# Antibody Fv variants against acyl-CoA binding protein 4

The target is acyl-CoA binding protein 4: MVSFEEAAELAKNFSKKPTDSEFLEFYGLFKQATVGDVNIDKPGILDLKKKAMYEAWNAHKGLSKDAAKEAYVKVYEKYAPKYA

The starting Fv, numbered sequentially along each chain: VH: EVQLLESGGGLVQPGGSLRLSCAASGFTVTDSNMSWVRQAPGKGLEWVSSIDGFFGEIYYADSVKGRFTISRDNSKNTLYLQMNSLRAEDTAVYYCARFVPLNGGSGSKSYVWGQGTTVTVSS VL: QAVLTQPASLSASPGASASLTCTLRSGISVGDFSIFWYQQKPGSPPQYLLRYSSDSLKQQGSGVPSRFSGSKDASANAGILLISGLQSEDEADYYCMILHNTKLVFGGGTKLTVL

The predicted pose of the binder on its target:
Amino acid sequence: MVSFEEAAELAKNFSKKPTDSEFLEFYGLFKQATVGDVNIDKPGILDLKKKAMYEAWNAHKGLSKDAAKEAYVKVYEKYAPKYA
Amino acid sequence: EVQLLESGGGLVQPGGSLRLSCAASGFTVTDSNMSWVRQAPGKGLEWVSSIDGFFGEIYYADSVKGRFTISRDNSKNTLYLQMNSLRAEDTAVYYCARFVPLNGGSGSKSYVWGQGTTVTVSS
Amino acid sequence: QAVLTQPASLSASPGASASLTCTLRSGISVGDFSIFWYQQKPGSPPQYLLRYSSDSLKQQGSGVPSRFSGSKDASANAGILLISGLQSEDEADYYCMILHNTKLVFGGGTKLTVL
Repeated sequence: MVSFEEAAELAKNFSKKPTDSEFLEFYGLFKQATVGDVNIDKPGILDLKKKAMYEAWNAHKGLSKDAAKEAYVKVYEKYAPKYA
Repeated sequence: EVQLLESGGGLVQPGGSLRLSCAASGFTVTDSNMSWVRQAPGKGLEWVSSIDGFFGEIYYADSVKGRFTISRDNSKNTLYLQMNSLRAEDTAVYYCARFVPLNGGSGSKSYVWGQGTTVTVSS
Repeated sequence: QAVLTQPASLSASPGASASLTCTLRSGISVGDFSIFWYQQKPGSPPQYLLRYSSDSLKQQGSGVPSRFSGSKDASANAGILLISGLQSEDEADYYCMILHNTKLVFGGGTKLTVL
């Protein structure tokens, strides 16, 4: 099985861009895995992309970095057949 | 064909600034994992900064944080490194590089380095 | 504590094999990383040789002879670049690299002398 580090690199080079929802699954777990709990102020409502990214990250608050890494690998494996 | 061409190096005094450019062809910079790597005379390779193609996240080596800024310009397909508050230890050849994942892209062209541009910081 | 450690130099005879090591510090495991290898000759940029994660997840660089191969030694916590059938043109500096915490980390490099 690939490691978190390998999965993160492989997802960065998918042959097609994921949908916005799929992108957010990767993003939220990636930030929780590399940074931990959300550490920025909630963006204003007018910046819908930044708000969605914030919310995707914040949904994993409390999840350990190691657990987030494991979850990220599972998301990678879920989407690799479609995009790799 | 994938190619990278660095420019903007030169001689500068300590405390000065330079802007390095890396013109890319054969791929789109904003969709790619791009890095700056430097090599001081007679020394090994040292990672400086990266910007990933997926999330747009930016990373810096501790030695350059707060002084260097990586950026890219989609319309010119070019990666930049703005270097401020330069020090003698920043003297190096600066390479632009594209790094591709374990199973992605063409194997032969997956890891491309430019020819480098020389930065000399000296009084 | 360096993340990757390579011996500064290595010598081997033409026709022999050289085994170049890239040792990861304690606290991280070679099993978790793809190990990238680069060759650099004087006056030139580095050239990609290969990457190795496992026998099923590896990649040879374009035009790189099959006598260059990667492996891992789990007991030593190290990546290995094996160069068999050494030729004079293999004399160069060799760097390993990993992607660690989203950053590229290079080893200090090994100067291989063929004599």

All structures and binding outcomes here are predictions from computed models, not measurements.

## Heavy CDR-H2 and the CDR1 loops

Round 1 changes heavy Asn33 to Tyr in CDR-H1 and heavy Phe55 to Met in CDR-H2. Predicted binding is greatly reduced. Heavy Asn33 only grazes target Lys12 and Asn13, while heavy Phe55 lies against an aromatic cluster of target Phe23, Phe26, Tyr27 and Phe30. The variant cannot be placed reliably, so crowding by tyrosine and loss of ring packing are only possible explanations.

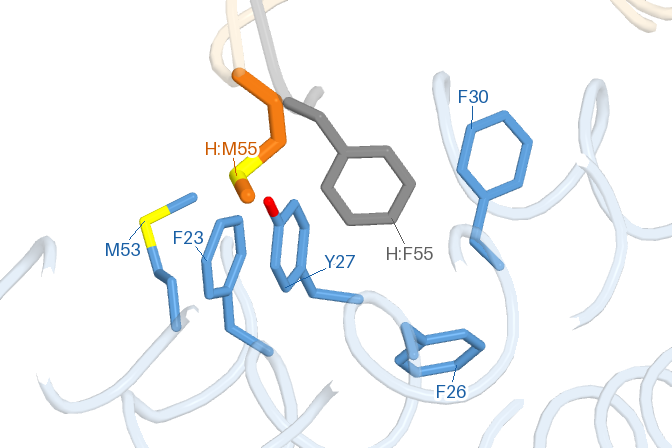
Heavy Phe55 to Met overlaid on the earlier pose near target Phe23, Phe26, Tyr27 and Phe30, with the old side chain gray, the new orange and the target blue. These views use one predicted model apiece and draw its polar contacts as dashes; only those that persist from model to model count as bonds in the text.

Round 2 pairs heavy Asn33 to Phe with light Ser34 to Tyr in CDR-L1. Predicted affinity decreases sharply. Both original residues are small and make glancing contact, the serine with target Glu6. There may be too little room for rings, though no dependable pose shows this.

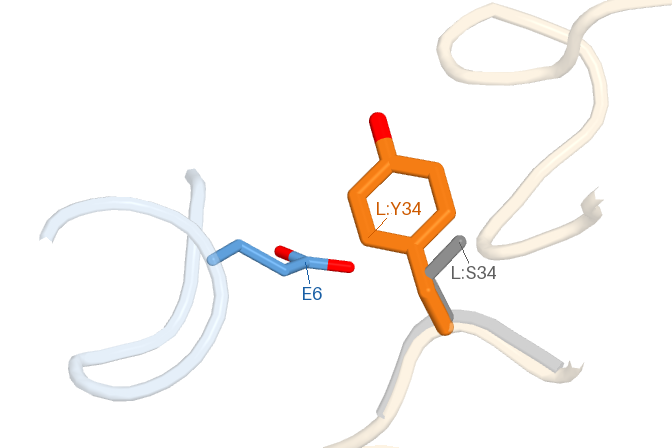
Light Ser34 to Tyr beside target Glu6, overlaid on the earlier pose.

In round 3, heavy Phe54 to Arg accompanies heavy Phe55 to Tyr, and predicted binding is reduced. Heavy Phe54 occupies a largely nonpolar site formed by target Ala11, Lys12, Pro18, Phe23 and Phe26. A positive charge probably suits it poorly, but the new contacts are uncertain.

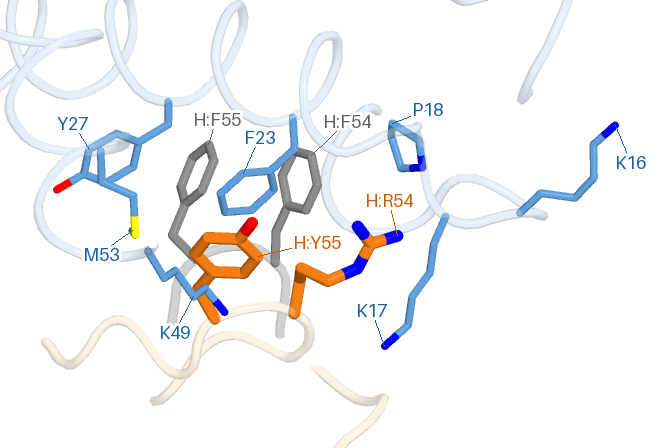
Heavy Phe54 to Arg and Phe55 to Tyr on the earlier pose, near target Lys17, Pro18, Phe23 and Tyr27.

Round 4 tries heavy Phe54 to Glu with light Ser34 to His. The decrease in predicted affinity is large, and the model gives no trustworthy complex. Burying a carboxylate in the phenylalanine's site would cost it its hydration, and histidine may crowd target Glu6.

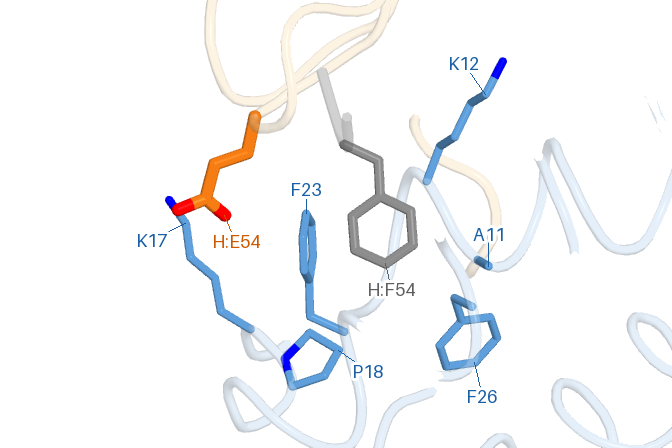
Heavy Phe54 to Glu on the earlier pose, among target Ala11, Lys12, Pro18, Phe23 and Phe26.

## Around the target's aromatic cluster and first helix

Round 5 combines heavy Phe55 to Tyr with light Ser53 to Tyr in CDR-L2. Predicted binding is greatly improved. Heavy Tyr55 keeps the aromatic packing and adds a hydrogen bond to target Tyr72, which phenylalanine cannot offer. Light Tyr53 trades serine's hydrogen bond to target Glu6 for packing against target Val2 and Glu6 and a hydrogen bond to the backbone of target Ser3.

Target Glu6 also gains a hydrogen bond from light Ser34 and a salt bridge from light Arg51. Either tyrosine could drive the gain, and this variant replaces the start as the working design.

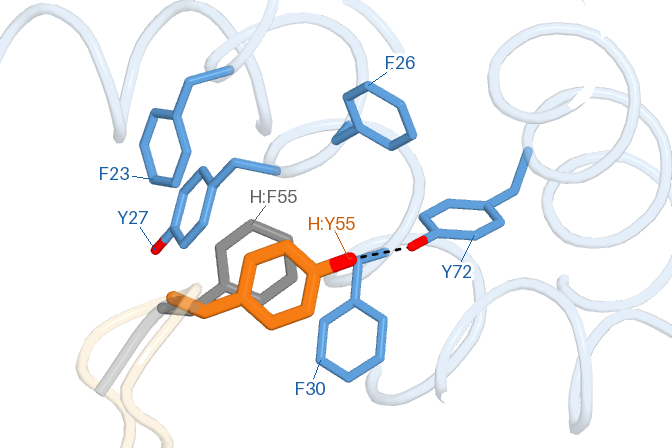
Heavy Phe55 to Tyr among target Phe23, Phe26, Tyr27, Phe30 and Tyr72.

Round 6 introduces heavy Gly56 to Glu in CDR-H2 and light Leu104 to Tyr in CDR-L3. Predicted affinity increases. Neither old residue has a consistent contact, whereas heavy Glu56 forms a salt bridge with target Lys49 and light Tyr104 brushes target Lys12.

Nearby, heavy Tyr55 gains a hydrogen bond to the backbone of target Ala8 and leans on target Tyr72, and heavy Glu57 hydrogen-bonds to target Tyr27. These additions seem to outweigh some lost packing against target Phe23 and Phe26. Both edits join the working design.

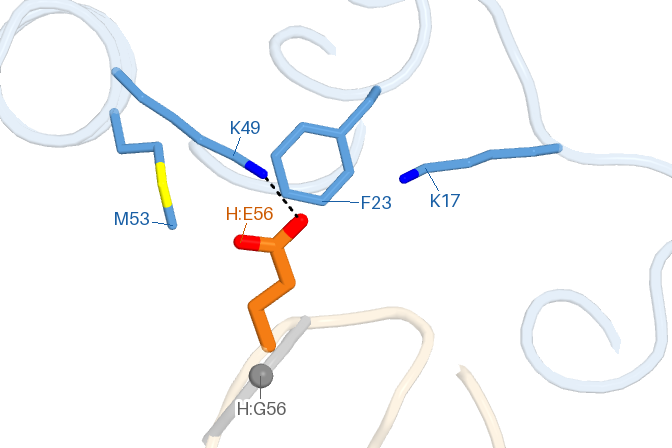
Heavy Gly56 to Glu with target Lys17, Phe23, Lys49 and Met53.

With light Ser34 to Tyr and light Tyr104 to Asp in round 7, predicted binding is much reduced. The serine hydrogen-bonds to target Glu6, and tyrosine's far longer reach is unlikely to preserve that geometry. Aspartate could in principle pair with target Lys12, but no reliable pose is available to check.

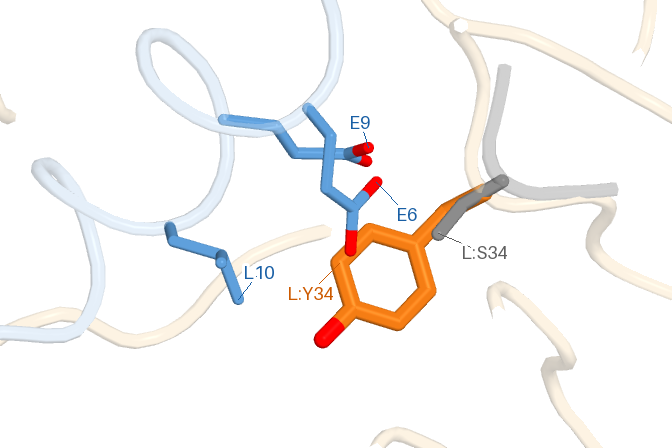
Light Ser34 to Tyr on the earlier pose, near target Glu6, Glu9 and Leu10.

Round 8 makes heavy Phe54 to Met and, in CDR-H3, heavy Val100 to Asn. Predicted affinity decreases. Methionine still meets target Ala11, Pro18 and Phe26 but loses the ring's contact with target Lys12 and Phe14. Asparagine only skims target Lys12 and Asn13, where valine fits closely. Looser packing at either position could explain the loss.

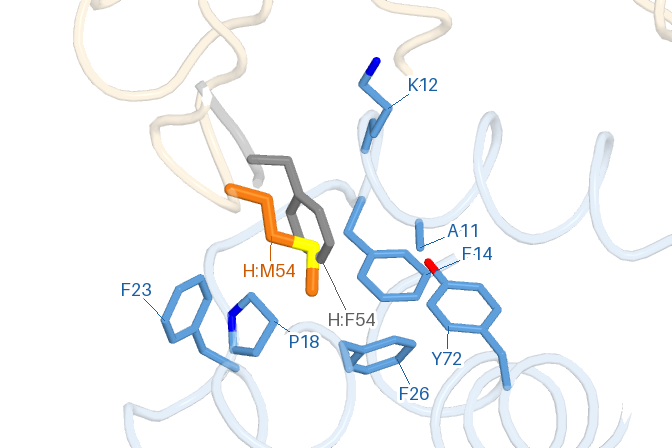
Heavy Phe54 to Met among target Ala11, Lys12, Phe14, Pro18 and Phe26.

Round 9 changes light Phe36 to Lys in CDR-L1 and light Leu99 to Tyr in CDR-L3. Predicted binding is improved. Light Lys36 replaces a ring resting on target Glu9 with a salt bridge, a more natural partner for an acid. Where leucine only grazes target Lys12, light Tyr99 lies along target Ala8, Glu9 and Lys12. Charge pairing and fuller coverage of the helix may both help, and both edits are carried forward.

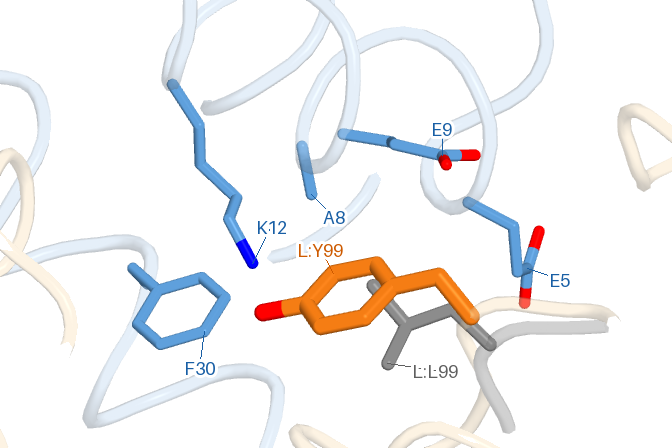
Light Leu99 to Tyr beside target Ala8, Glu9 and Lys12.

Round 10 tests heavy Tyr55 to Met with light Asn101 to Leu in CDR-L3, leaving predicted binding essentially unchanged. Methionine gives up the hydrogen bonds to target Ala8 and Tyr72 but settles against target Phe26, Tyr27 and Phe30, which may compensate. Light position 101 loses only a faint contact with target Thr34. Neither edit is kept.

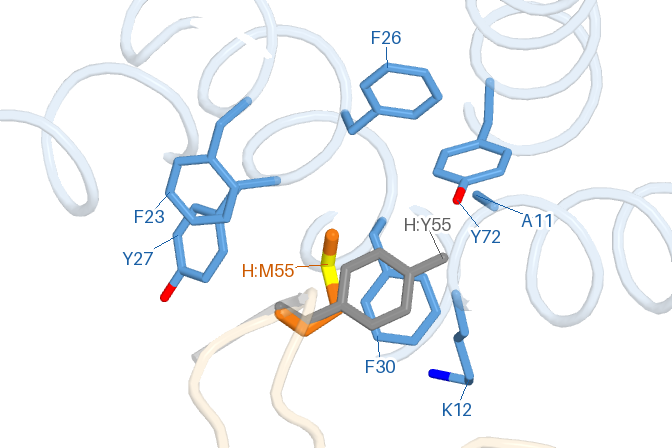
Heavy Tyr55 to Met among target Phe26, Tyr27, Phe30 and Tyr72.

In round 11, the edits are heavy Val100 to Thr and light Ser34 to Leu. Predicted affinity decreases steeply. Threonine retains valine's contact with target Asn13. Leucine touches target Glu6 without serine's hydrogen bonds, and the salt bridge from light Arg51 to that glutamate also disappears. Depriving the acid of polar partners is a plausible cause, although the leucine is not tested alone.

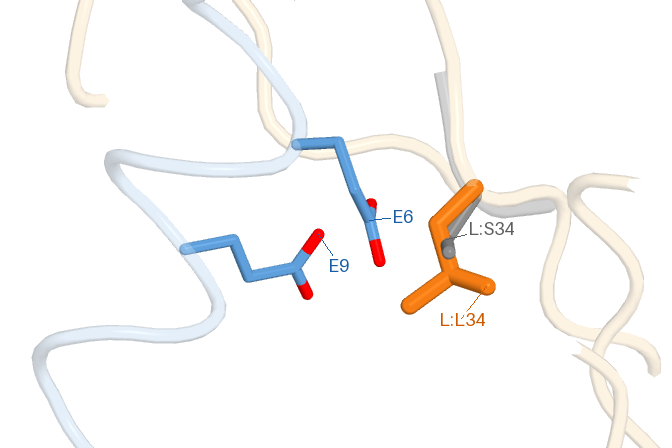
Light Ser34 to Leu beside target Glu6 and Glu9.

## The tip of heavy CDR-H2

Round 12 puts heavy Tyr55 to Lys together with heavy Asn103 to His in CDR-H3. Predicted binding is reduced. Lysine loses the tyrosine's hydrogen bonds and contacts only target Phe23, while heavy Phe54 moves from target Ala11, Lys12 and Phe26 toward target Lys16 and Lys17. Heavy position 103 shifts from near target Asn13 and Ser15 to target Ala84. The binder appears to have moved, perhaps to avoid burying a charge.

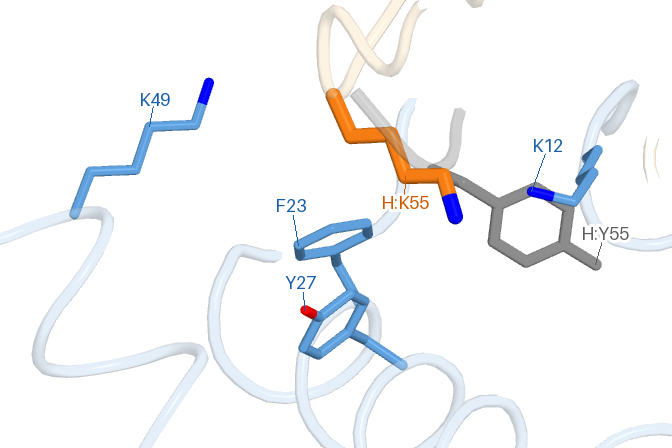
Heavy Tyr55 to Lys near target Lys12, Phe23, Tyr27 and Lys49, with the old binder overlaid on the new pose.

Round 13 takes heavy Tyr55 to Arg and light Ser34 to Tyr, and predicted affinity decreases greatly. The edits remove hydrogen-bonding residues facing target Ala8, Tyr72 and Glu6. Charge in the aromatic cluster and bulk beside the glutamate could both hurt, but the pose is too uncertain to say.

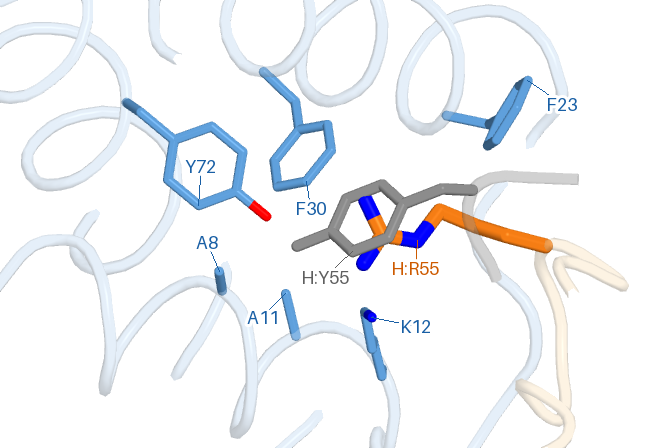
Heavy Tyr55 to Arg with target Ala8, Lys12, Phe30 and Tyr72.

Round 14 pairs heavy Phe54 to Trp with light Tyr53 to Gln. Predicted binding is strongly reduced. Tryptophan fills much the same site as phenylalanine, but heavy Asp31 loses its salt bridge to target Lys17 and heavy Tyr55 lets go of target Ala8. Glutamine stays against target Glu6 while losing target Val2 and Ser3. The larger ring may displace its neighbors, and the lost grip on the target's N-terminus may also matter.

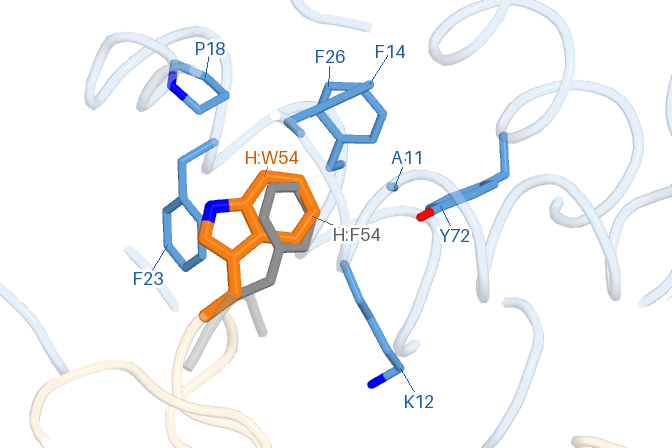
Heavy Phe54 to Trp among target Ala11, Lys12, Pro18, Phe23 and Phe26.

For round 15, heavy Phe54 to Val comes with light Tyr99 to Arg. There is a large decrease in predicted affinity. Valine leaves the nonpolar site and merely skirts target Lys17 and Lys49. Arginine replaces packing along the helix with a positive charge near target Lys12. An emptied site and charge repulsion are both reasonable suspects.

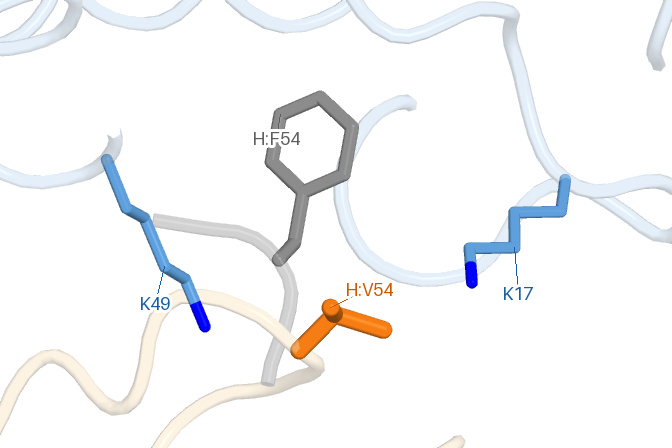
Heavy Phe54 to Val near target Lys17 and Lys49, with the old binder overlaid on the new pose.

## The flanking contacts

Round 16 makes heavy Glu57 to Asp in CDR-H2 and light Tyr99 to Leu. Predicted binding is about the same. Aspartate keeps the salt bridge to target Lys31 but no longer reaches target Tyr27, and leucine retains only target Glu9. This hints that light Lys36 matters in round 9's gain, without isolating it. The working design stays as it is.

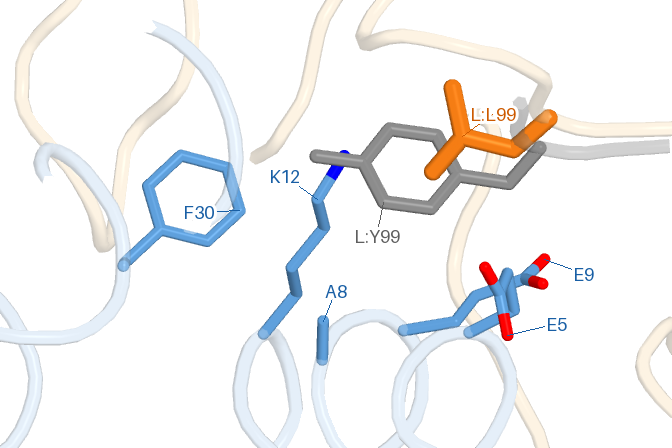
Light Tyr99 to Leu beside target Ala8, Glu9 and Lys12.

Round 17 tries heavy Asn103 to Phe with light Leu57 to Tyr in CDR-L2. Predicted affinity decreases. Phenylalanine exchanges slight contact with target Asn13 and Ser15 for packing against target Lys16, Lys17 and Pro18. Tyrosine meets target Val2 and Leu10 instead of Glu6. Heavy Glu56 and Glu57 lose packing against target Phe23 and Tyr27, but the contacts do not clearly explain the result.

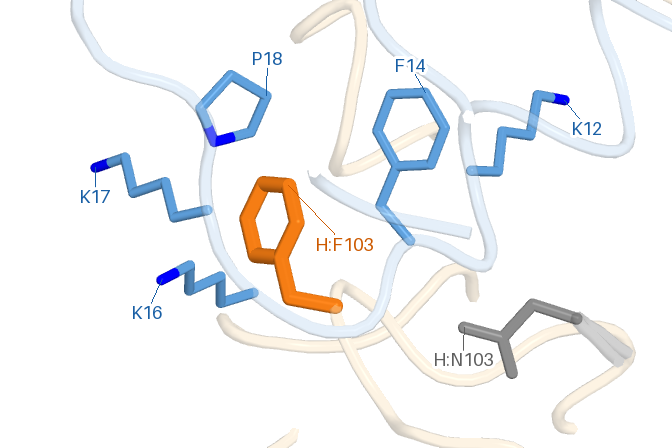
Heavy Asn103 to Phe near target Lys16, Lys17 and Pro18, with the old binder overlaid on the new pose.

Round 18 changes heavy Asn33 to Ser and, in CDR-L1, light Phe33 to Lys. Predicted binding is effectively unchanged. Serine loses asparagine's hydrogen bond to the backbone of target Lys12, while lysine keeps the contact with target Glu5 and adds a salt bridge. The effects may cancel, or both may be small. Neither edit is carried forward.

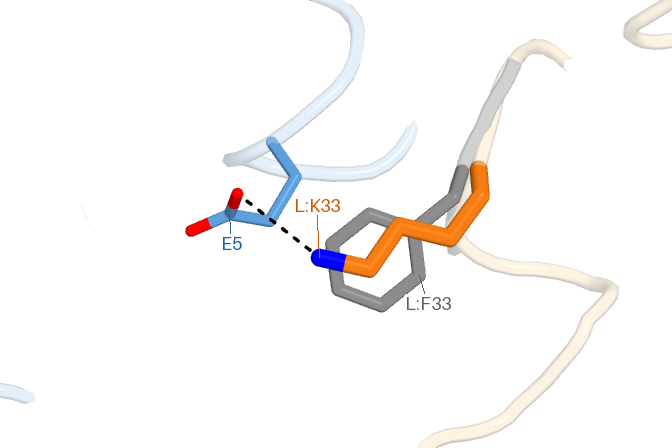
Light Phe33 to Lys beside target Glu5.

## The whole interface

The best design overall comes from round 9, with predicted binding greatly improved over the start. It carries heavy Tyr55 and Glu56 and light Lys36, Tyr53, Tyr99 and Tyr104.

Its sequence is: VH: EVQLLESGGGLVQPGGSLRLSCAASGFTVTDSNMSWVRQAPGKGLEWVSSIDGFYEEIYYADSVKGRFTISRDNSKNTLYLQMNSLRAEDTAVYYCARFVPLNGGSGSKSYVWGQGTTVTVSS VL: QAVLTQPASLSASPGASASLTCTLRSGISVGDFSIKWYQQKPGSPPQYLLRYYSDSLKQQGSGVPSRFSGSKDASANAGILLISGLQSEDEADYYCMIYHNTKYVFGGGTKLTVL

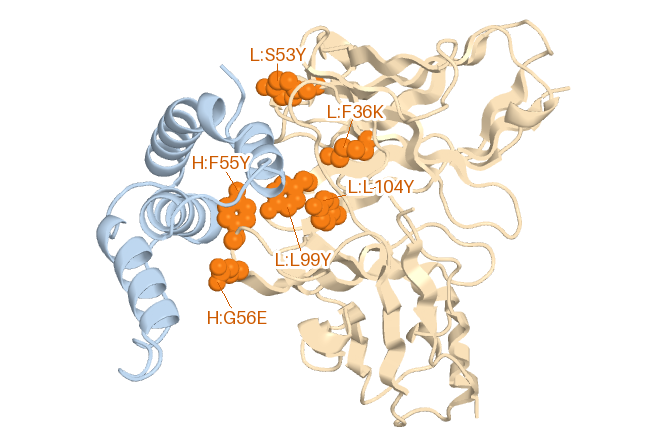
The final complex, with the target pale blue, the binder pale orange and side chains that differ from the start as orange spheres.

Since the edits come in pairs, preferences at single positions are inferences. At the target's nonpolar site, the predictions favor phenylalanine at heavy 54 and an uncharged residue that packs well at heavy 55, where tyrosine adds hydrogen bonds and methionine appears tolerated. Around that site they favor acids facing lysines: heavy Asp31, Asp52, Glu56 and Glu57 pair with target Lys17, Lys12, Lys49 and Lys31, respectively.

Along the target's first helix, they favor a small hydrogen-bonding serine at light 34, with light Lys36 and Arg51 supplying positive charge near target Glu6 and Glu9. Light Tyr53 covers the target's N-terminus, and either tyrosine or leucine seems to serve at light 99.

The predictions argue against replacing heavy Phe54 or light Ser34, placing positive charge at heavy 55 or light 99, and putting a ring at heavy 33.